Minibinder design against ribonuclease VapC

The binder covers a patch of the Actinomycetes ribonuclease VapC where hydrophobic side chains, many on helices, lie beside a positively charged strand and loops. All structures and outcomes described here come from computation rather than measurement.

Target sequence: MIVVDAGLLVWLLCDKGRIGRAARDRVRGERLLAPHLVDVEVTSALLGRHRGGKLTDTERDEAFAALAMLPVRRFKHLPLVPRARELSANLSPYDAMYVALAEGFGVPLLTSDGRIKDGAASVGAKCEVEVLNERTVPNDGS

Starting binder, 64 residues: SIRDRVADLISDEGEEELMGMSPEELEQVIEEAKQEVPPDTAAFFEGALRYFYKDAQEELAARQ

Computed backbone of the complex, before any changes:
């Protein structure tokens, strides 16, 4: 059981390379949790990548279909707000929602953004934050 | 596990299940959580379960 953020889901949905494989391997067999906010953030990221020429029309449509099929358990924000408010000294309100959910359940947060790990540590958040991105995923051994 | 059970109940997919629960069944889930997870997680689970149970019962009443 892990909490995932939008940046991580974009890797899962869009990346056919080593980062996307590492993300899919990491989440295999895990129940995925996220606040509802994840859907707005992923939608924004996919549309932005398509406008920026980073996704074809087909890749965009496939990513949205995969988002709809991915078994993510979605949570309302109001129970998270009291804790997210305390955490937002060094986290955006958006990031604080993911951290509050992971902390509340006592499970890791999986993210693509190392700044979320640093921000969570600086405010003393009680959850593990795991980072998967270009810097943290090993090369293919070549 | 109790984490899995609570995740099912307090996610959006859990609203219909909460509507069908008695107050006694809700208390049993909360008590199990207190026994099986750390105190901070048990407090989070209790708060969230009570909030969504109340919301689910209000939705059930509105359908009548």
């Amino acid at each position: 059981m892990i909490v995932v953020d939008a940046g991580l889901l974009v890797w899962l949905l869009c990346d056919k390379g080593r980062i996307g494989r590492a993300a899919r391997d990491r989440v295999r067999g895990e129940r995925l949790l996220a606040p509802h906010l994840v859907d707005v953030e992923v939608t924004s990221a996919l549309l932005g990548r398509h406008r920026g020429g980073k996704l074809t029309d087909t890749e965009r449509d496939e990513a949205f279909a995969a988002l709809a099929m991915l078994p993510v358990r979605r949570f309302k924000h109001l129970p998270l707000v009291p804790r997210a408010r305390e955490l937002s000294a060094n986290l955006s309100p958006y990031d604080a929602m993911y951290v509050a959910l992971a902390e509340g359940f006592g499970v890791p947060l999986l993210t693509s953004d190392g700044r979320i790990k640093d921000g969570a540590a600086s405010v003393g958040a009680k959850c593990e934050v795991e980072v998967l991105n270009e810097r943290t995923v090993p090369n293919d051994g070549s | 596990s109790i984490r899995d059970r609570v995740a099912d109940l307090i996610s959006d997919e859990g609203e219909e299940e909460l509507m069908g629960m008695s107050p006694e069944e809700l208390e049993q889930v909360i008590e199990e959580a207190k026994q099986e997870v750390p105190p901070d997680t048990a407090a989070f689970f209790e708060g969230a379960l009570r909030y969504f149970y109340k919301d689910a019962q209000e939705e059930l009443a509105a359908r009548q």

The binder's helix 1 lays A7 and I10 against target F105, while its acidic D4 and D8 pair with target arginines. The following loop runs along the target strand from R73 to F75, and binder helix 4 spans target G104, F105, L80, P79 and K76. Each candidate is made from, and compared with, the best design so far, called the incumbent.

The first candidate is A33V/Y51H. Binder A33, in helix 3, has no lasting contact with the target, while Y51, in helix 4, rests on target P79. The pair underperforms the starting design in silico. Neither new residue engages the target, and hydrogen bonds to target R74 and G104 disappear along with the salt bridge to K76. The tyrosine may help seat helix 4.

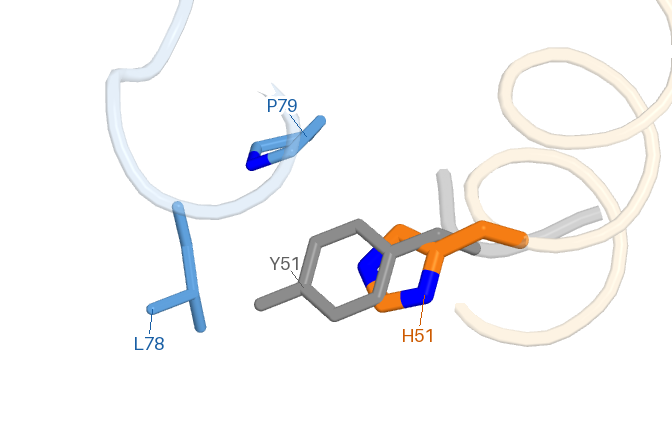
Y51H near target L78 and P79, with the old side chain gray, the new one orange and target residues blue. Here and below, any dashes link polar atoms that lie close in one sampled model; the discussion ignores those that don't recur across predictions.

In D8Q/T41A, the aspartate being replaced forms salt bridges with target R31 and R73, and the helix 4 threonine touches target F105 and hydrogen-bonds to the G104 backbone. This candidate underperforms badly in silico, with no reliable placement on the target. Removing a charge and a hydroxyl together plausibly loosens both helices.

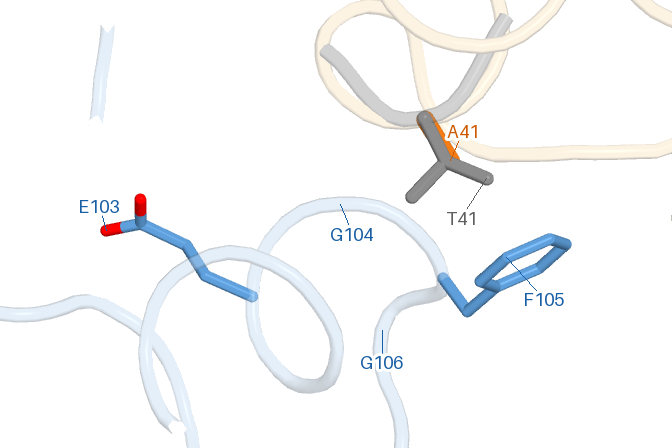
T41A beside target E103, G104, F105 and G106.

D4E/F44L lengthens the helix 1 partner of target R31 and replaces the helix 4 ring that lies against target L80, G104 and F105. In silico it underperforms by a wide margin, and its bound position is uncertain. Leucine may fill the ring's space poorly, although the longer acid could also be responsible.

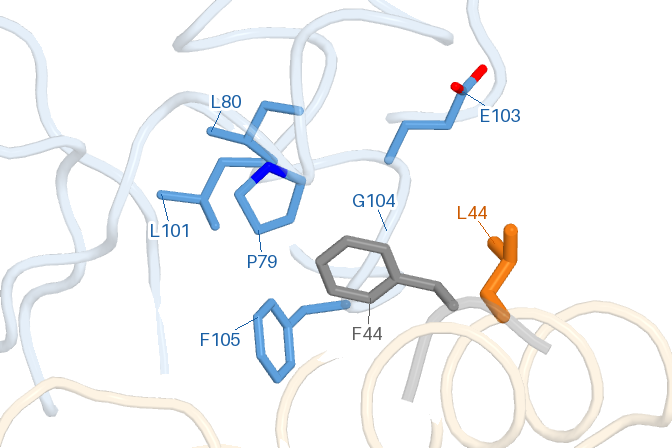
F44L among target L80, G104 and F105.

E13K/T41N reverses the charge of a loop residue that grazes target R73 and replaces the threonine at target G104 and F105. It outperforms the starting design in silico and becomes the incumbent. Binder N41 hydrogen-bonds to the backbones of both target E103 and G104, while K13 remains peripheral. Binder D12 settles against target R74 but loses its hydrogen bond to H36. An amide suits the exposed backbone at a helix end, a plausible explanation, though neither change is tested alone.

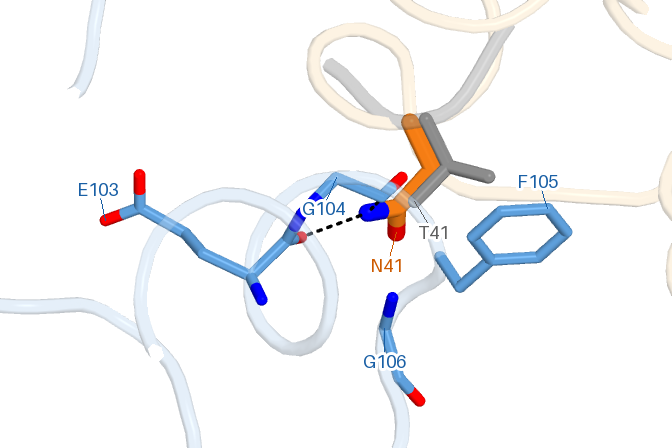
T41N beside target E103, G104 and F105.

R3L/D12S alters a helix 1 arginine that touches target M1 and hydrogen-bonds to the F105 backbone, and a loop aspartate that lies against target H36 and R74. The result underperforms in silico. Binder L3 still meets target M1 but loses the hydrogen bond, while S12 hydrogen-bonds to target H36 and the R74 backbone. The cost may lie in the arginine's missing bond or in removing an acid from a basic neighborhood.

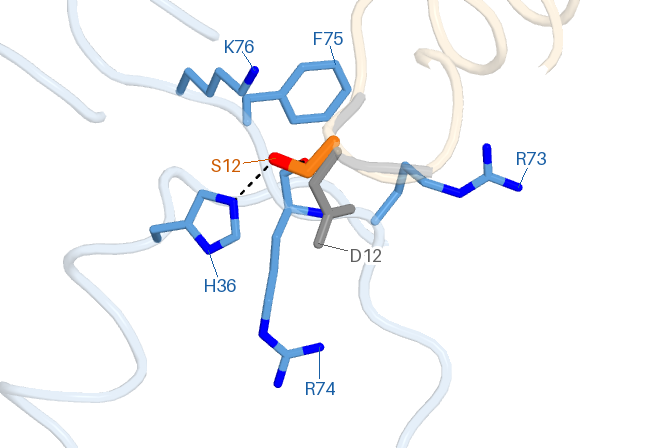
D12S near target H36 and R74.

A7L/N41Y enlarges both the alanine on target F105 and the asparagine bonded to target E103 and G104. It underperforms heavily in silico and yields no dependable model of the complex. Tyrosine gives up the amide's bonding pattern, but without contacts to inspect, the cause stays open.

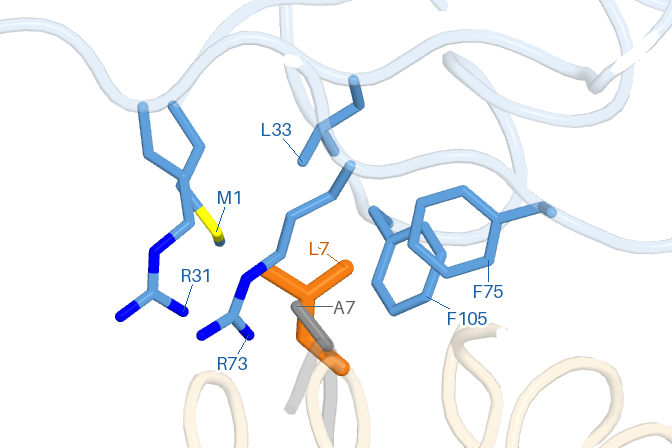
A7L facing target M1, L33, F75 and F105.

S11W/D12W changes neighboring loop residues. Binder S11 hydrogen-bonds to target R73 and sits against R73 and F75, while binder D12 meets target H36 and R74. In silico, the double tryptophan underperforms. Both rings keep those neighbors, and the backbone pairing with target R74 survives, but the serine's hydrogen bond and the aspartate's charge are gone. Bulk seems a poor substitute for them.

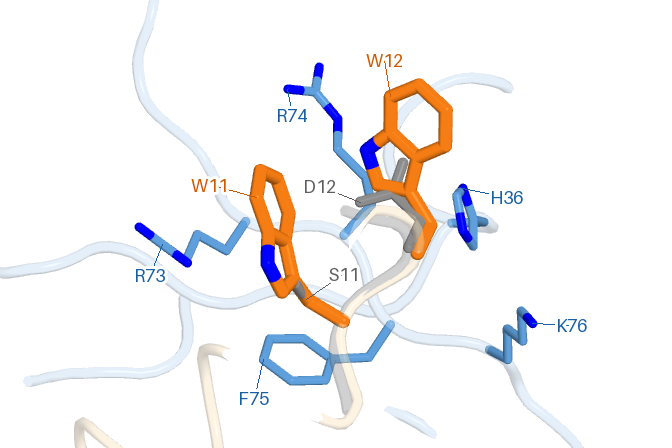
S11W and D12W along target H36, R73, R74 and F75.

S11Y/F44Y puts tyrosines in place of that same serine and the phenylalanine on target L80, G104 and F105. The candidate underperforms sharply in silico. Both positions keep their packing partners, so the contacts hardly explain so large a drop. The lost hydrogen bond to target R73, or a hydroxyl in a hydrophobic site, may contribute.

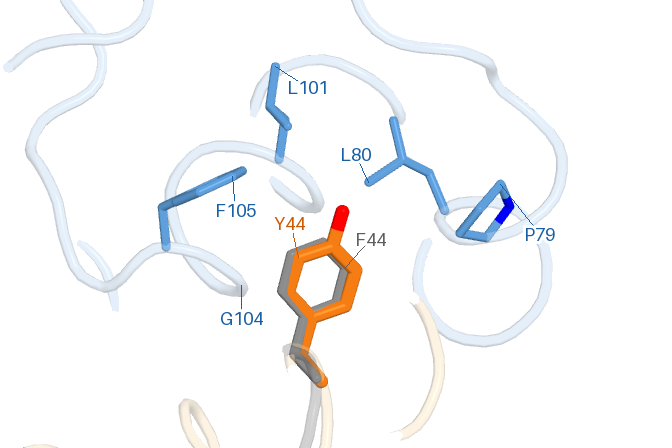
F44Y among target L80, G104 and F105.

R3L/F44T removes the arginine at target M1 and F105 and shrinks the ring beside target L80. It underperforms greatly in silico, and no trustworthy bound arrangement emerges. The earlier candidate with R3L suffers less, which suggests, without proving, that threonine is too small and polar to replace binder F44.

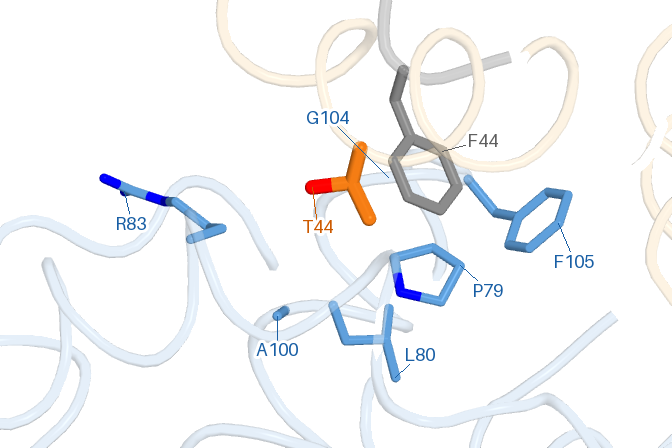
F44T near target L80, G104 and F105.

With N41F/F52Q, the asparagine bonded to target E103 and G104 turns aromatic, and the helix 4 phenylalanine on target K76 and P79 turns polar. The candidate roughly matches the incumbent in silico and is not kept. Binder F41 leans on target G106, Q52 retains target K76, and the binder's loop gains contacts with target R73 and R74 while leaving H36. Gains and losses may cancel.

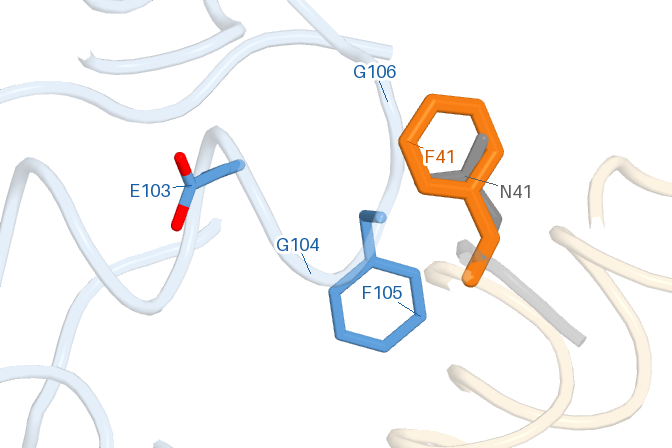
N41F beside target E103, G104 and G106.

A7M/F52L extends the alanine that touches only target F105 and trims the ring on target K76 and P79. This pair outperforms in silico, and both changes enter the incumbent. Binder M7 reaches target M1, R31, L33, R73 and F75 as well as F105. Binder L52 keeps target P79, and Y51 gains target L78, although R3 slips off target M1 and D4 loses a hydrogen bond to target R31. Either the flexible methionine's reach or a better seated helix 4 could account for the gain.

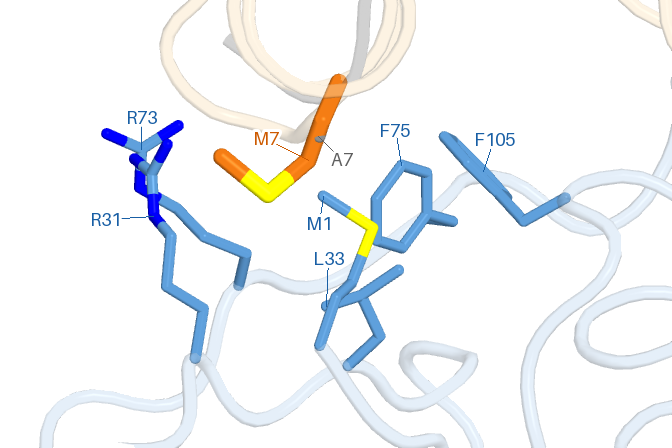
A7M among target M1, R31, L33, R73, F75 and F105.

D12T/L52F replaces the loop aspartate at target H36 and R74 and returns the leucine on target P79 to phenylalanine. In silico the combination underperforms severely. Binder T12 hydrogen-bonds to target H36 but keeps only the backbone pairing with R74. Binder F52 spreads over target F75, K76 and P79, while binder M7 and S11 lose touch with F75. The ring may compete with methionine for space, or the loop may miss its acid.

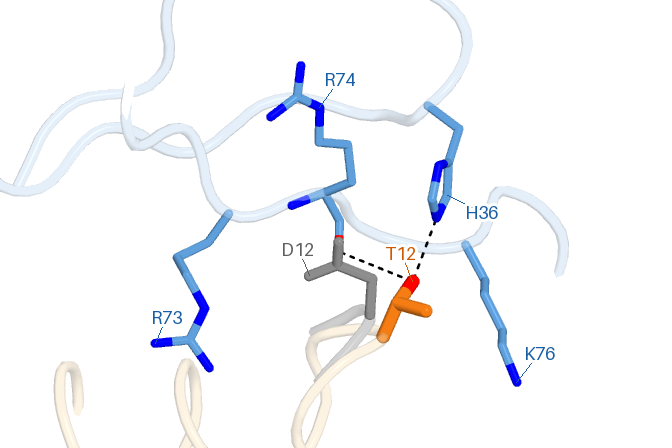
D12T near target H36 and R74.

I10P/L52K changes the helix 1 isoleucine on target F75 and F105, together with the leucine on target P79. It underperforms by a long way in silico. Binder P10 keeps only target F75, and K52 brings a positive charge close to target K76. Charge repulsion and proline's tendency to disrupt helices are both likely costs.

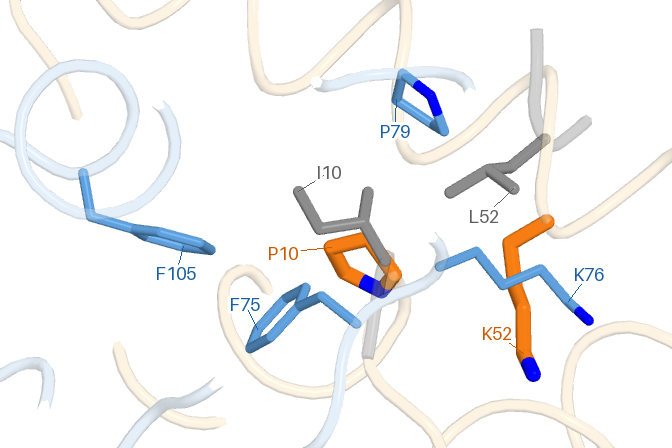
I10P and L52K with target F75, K76, P79 and F105.

D12K/D55P removes two acids, one against target H36 and R74, the other forming helix 4's salt bridge to target K76. The candidate strongly underperforms in silico. Binder K12 keeps target H36 and the backbone pairing but loses its other contacts with R74, and binder P55 makes no stable contact. This basic surface probably prefers the acids, and proline may also distort the helix.

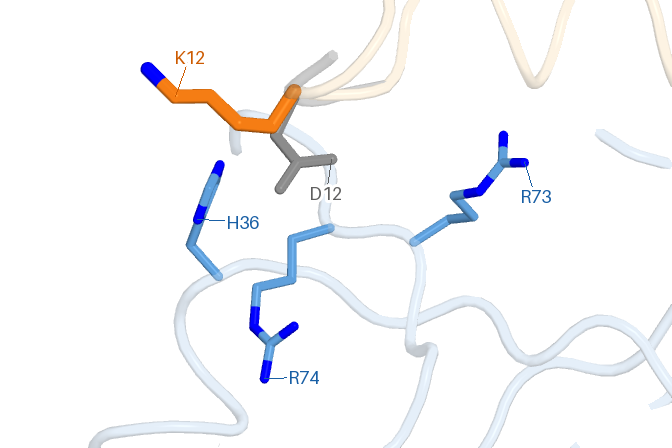
D12K near target H36, R73 and R74.

M7A/D55E takes away the methionine's broad contact around target L33 and F105 and lengthens the acid paired with target K76. It outperforms in silico and takes over as incumbent. Binder A7 touches only target F105, but R3 regains target M1 and D4 recovers its hydrogen bond to target R31. Binder E55 keeps the salt bridge, perhaps with better geometry. The methionine's extra packing is evidently dispensable in this combination.

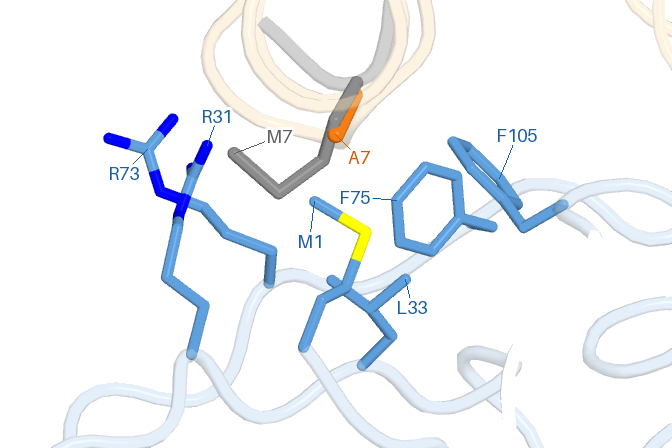
M7A facing target M1, R31, L33 and F105.

A7W/E55Y places aromatic rings at the alanine on target F105 and the glutamate paired with target K76. In silico, it underperforms steeply. Binder W7 reaches target M1, R31, L33, R73 and F105, but the contacts just recovered by binder R3 and D4 vanish, and Y55 only brushes target K76. The missing salt bridge and crowding along helix 1 are both plausible causes.

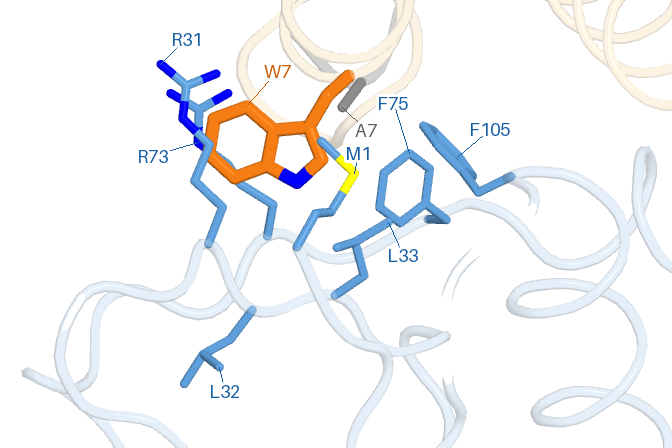
A7W among target M1, R31, L33, R73 and F105.

S11V/L52Q replaces the serine at target R73 and F75 and a leucine that now only skims target K76. The pair underperforms by a large margin in silico. Binder V11 lies against target R73 and R74 without the hydrogen bond, Q52 makes only glancing contact, and binder D12 and K13 each lose some hold on the target strand. A branched, nonpolar residue may shift the loop.

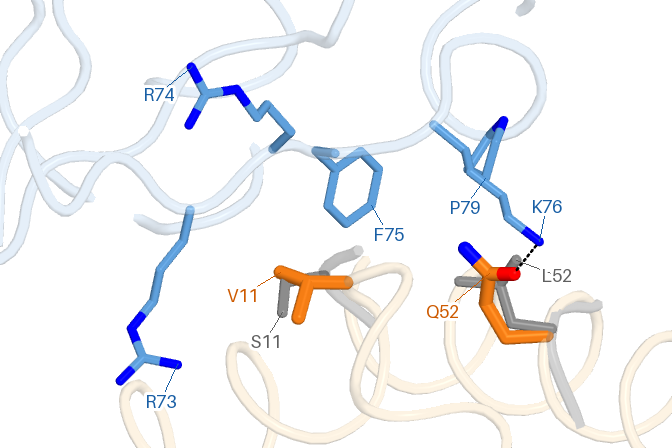
S11V and L52Q with target R73, R74, F75, K76 and P79.

D8E/F45R lengthens the acid paired with target R31 and replaces a helix 4 phenylalanine resting on target F105. This candidate underperforms badly in silico. Binder E8 loses the salt bridge, R45 scarcely reaches target G104 and F105, and binder D4 and D12 lose contacts too. Arginine probably suits this hydrophobic spot poorly, though the lost salt bridge could matter as much.

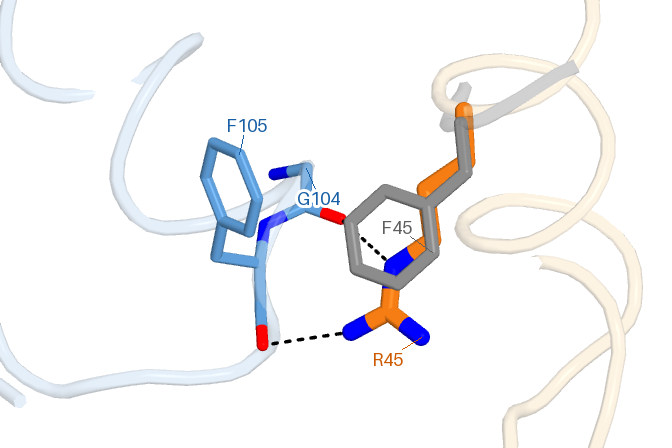
F45R beside target G104 and F105.

The best design overall is the incumbent produced by M7A/D55E. It carries E13K/T41N/F52L/D55E relative to the start, which it far outperforms in silico. Its interface is confidently predicted and also includes binder V6 against target F105 and a salt bridge from binder D40 to target K126.

Final sequence: SIRDRVADLISDKGEEELMGMSPEELEQVIEEAKQEVPPDNAAFFEGALRYLYKEAQEELAARQ

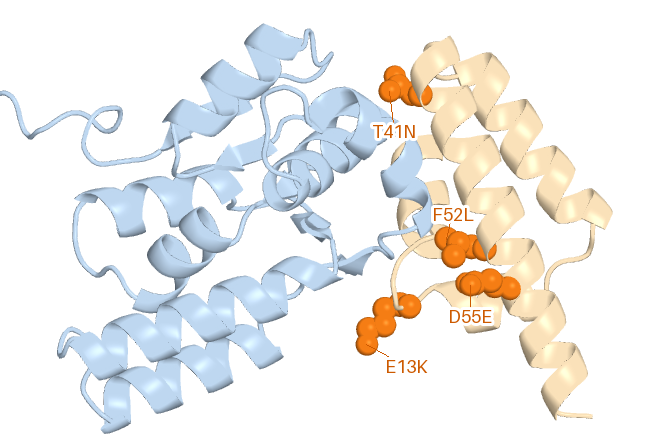
The final complex, with the target pale blue, the binder pale orange and side chains that differ from the start as orange spheres.

Because changes come in pairs, preferences at single positions remain inferences. The predictions favor a hydrophobic cluster around target F105, built from binder V6, A7, I10, F44 and F45, with binder Y51 covering target L78 and P79. Every candidate that replaces F44 fares far worse. Alanine suffices at binder position 7, where methionine is also accommodated, and leucine serves at 52.

Around that cluster, the predictions favor acids facing the target's positive charges: binder D4 and D8 at target R31, D40 at target K126, and E55 at target K76. They also favor small polar residues, binder S11 and D12, along the target strand, and hydrogen-bond donors, binder R3 and N41, at the target backbone from E103 to F105. They disfavor prolines in the contacting helices, bulky or branched residues at binder positions 11 and 12, positive charges at 12, 45 and 52, and extra packing bought at the price of a salt bridge.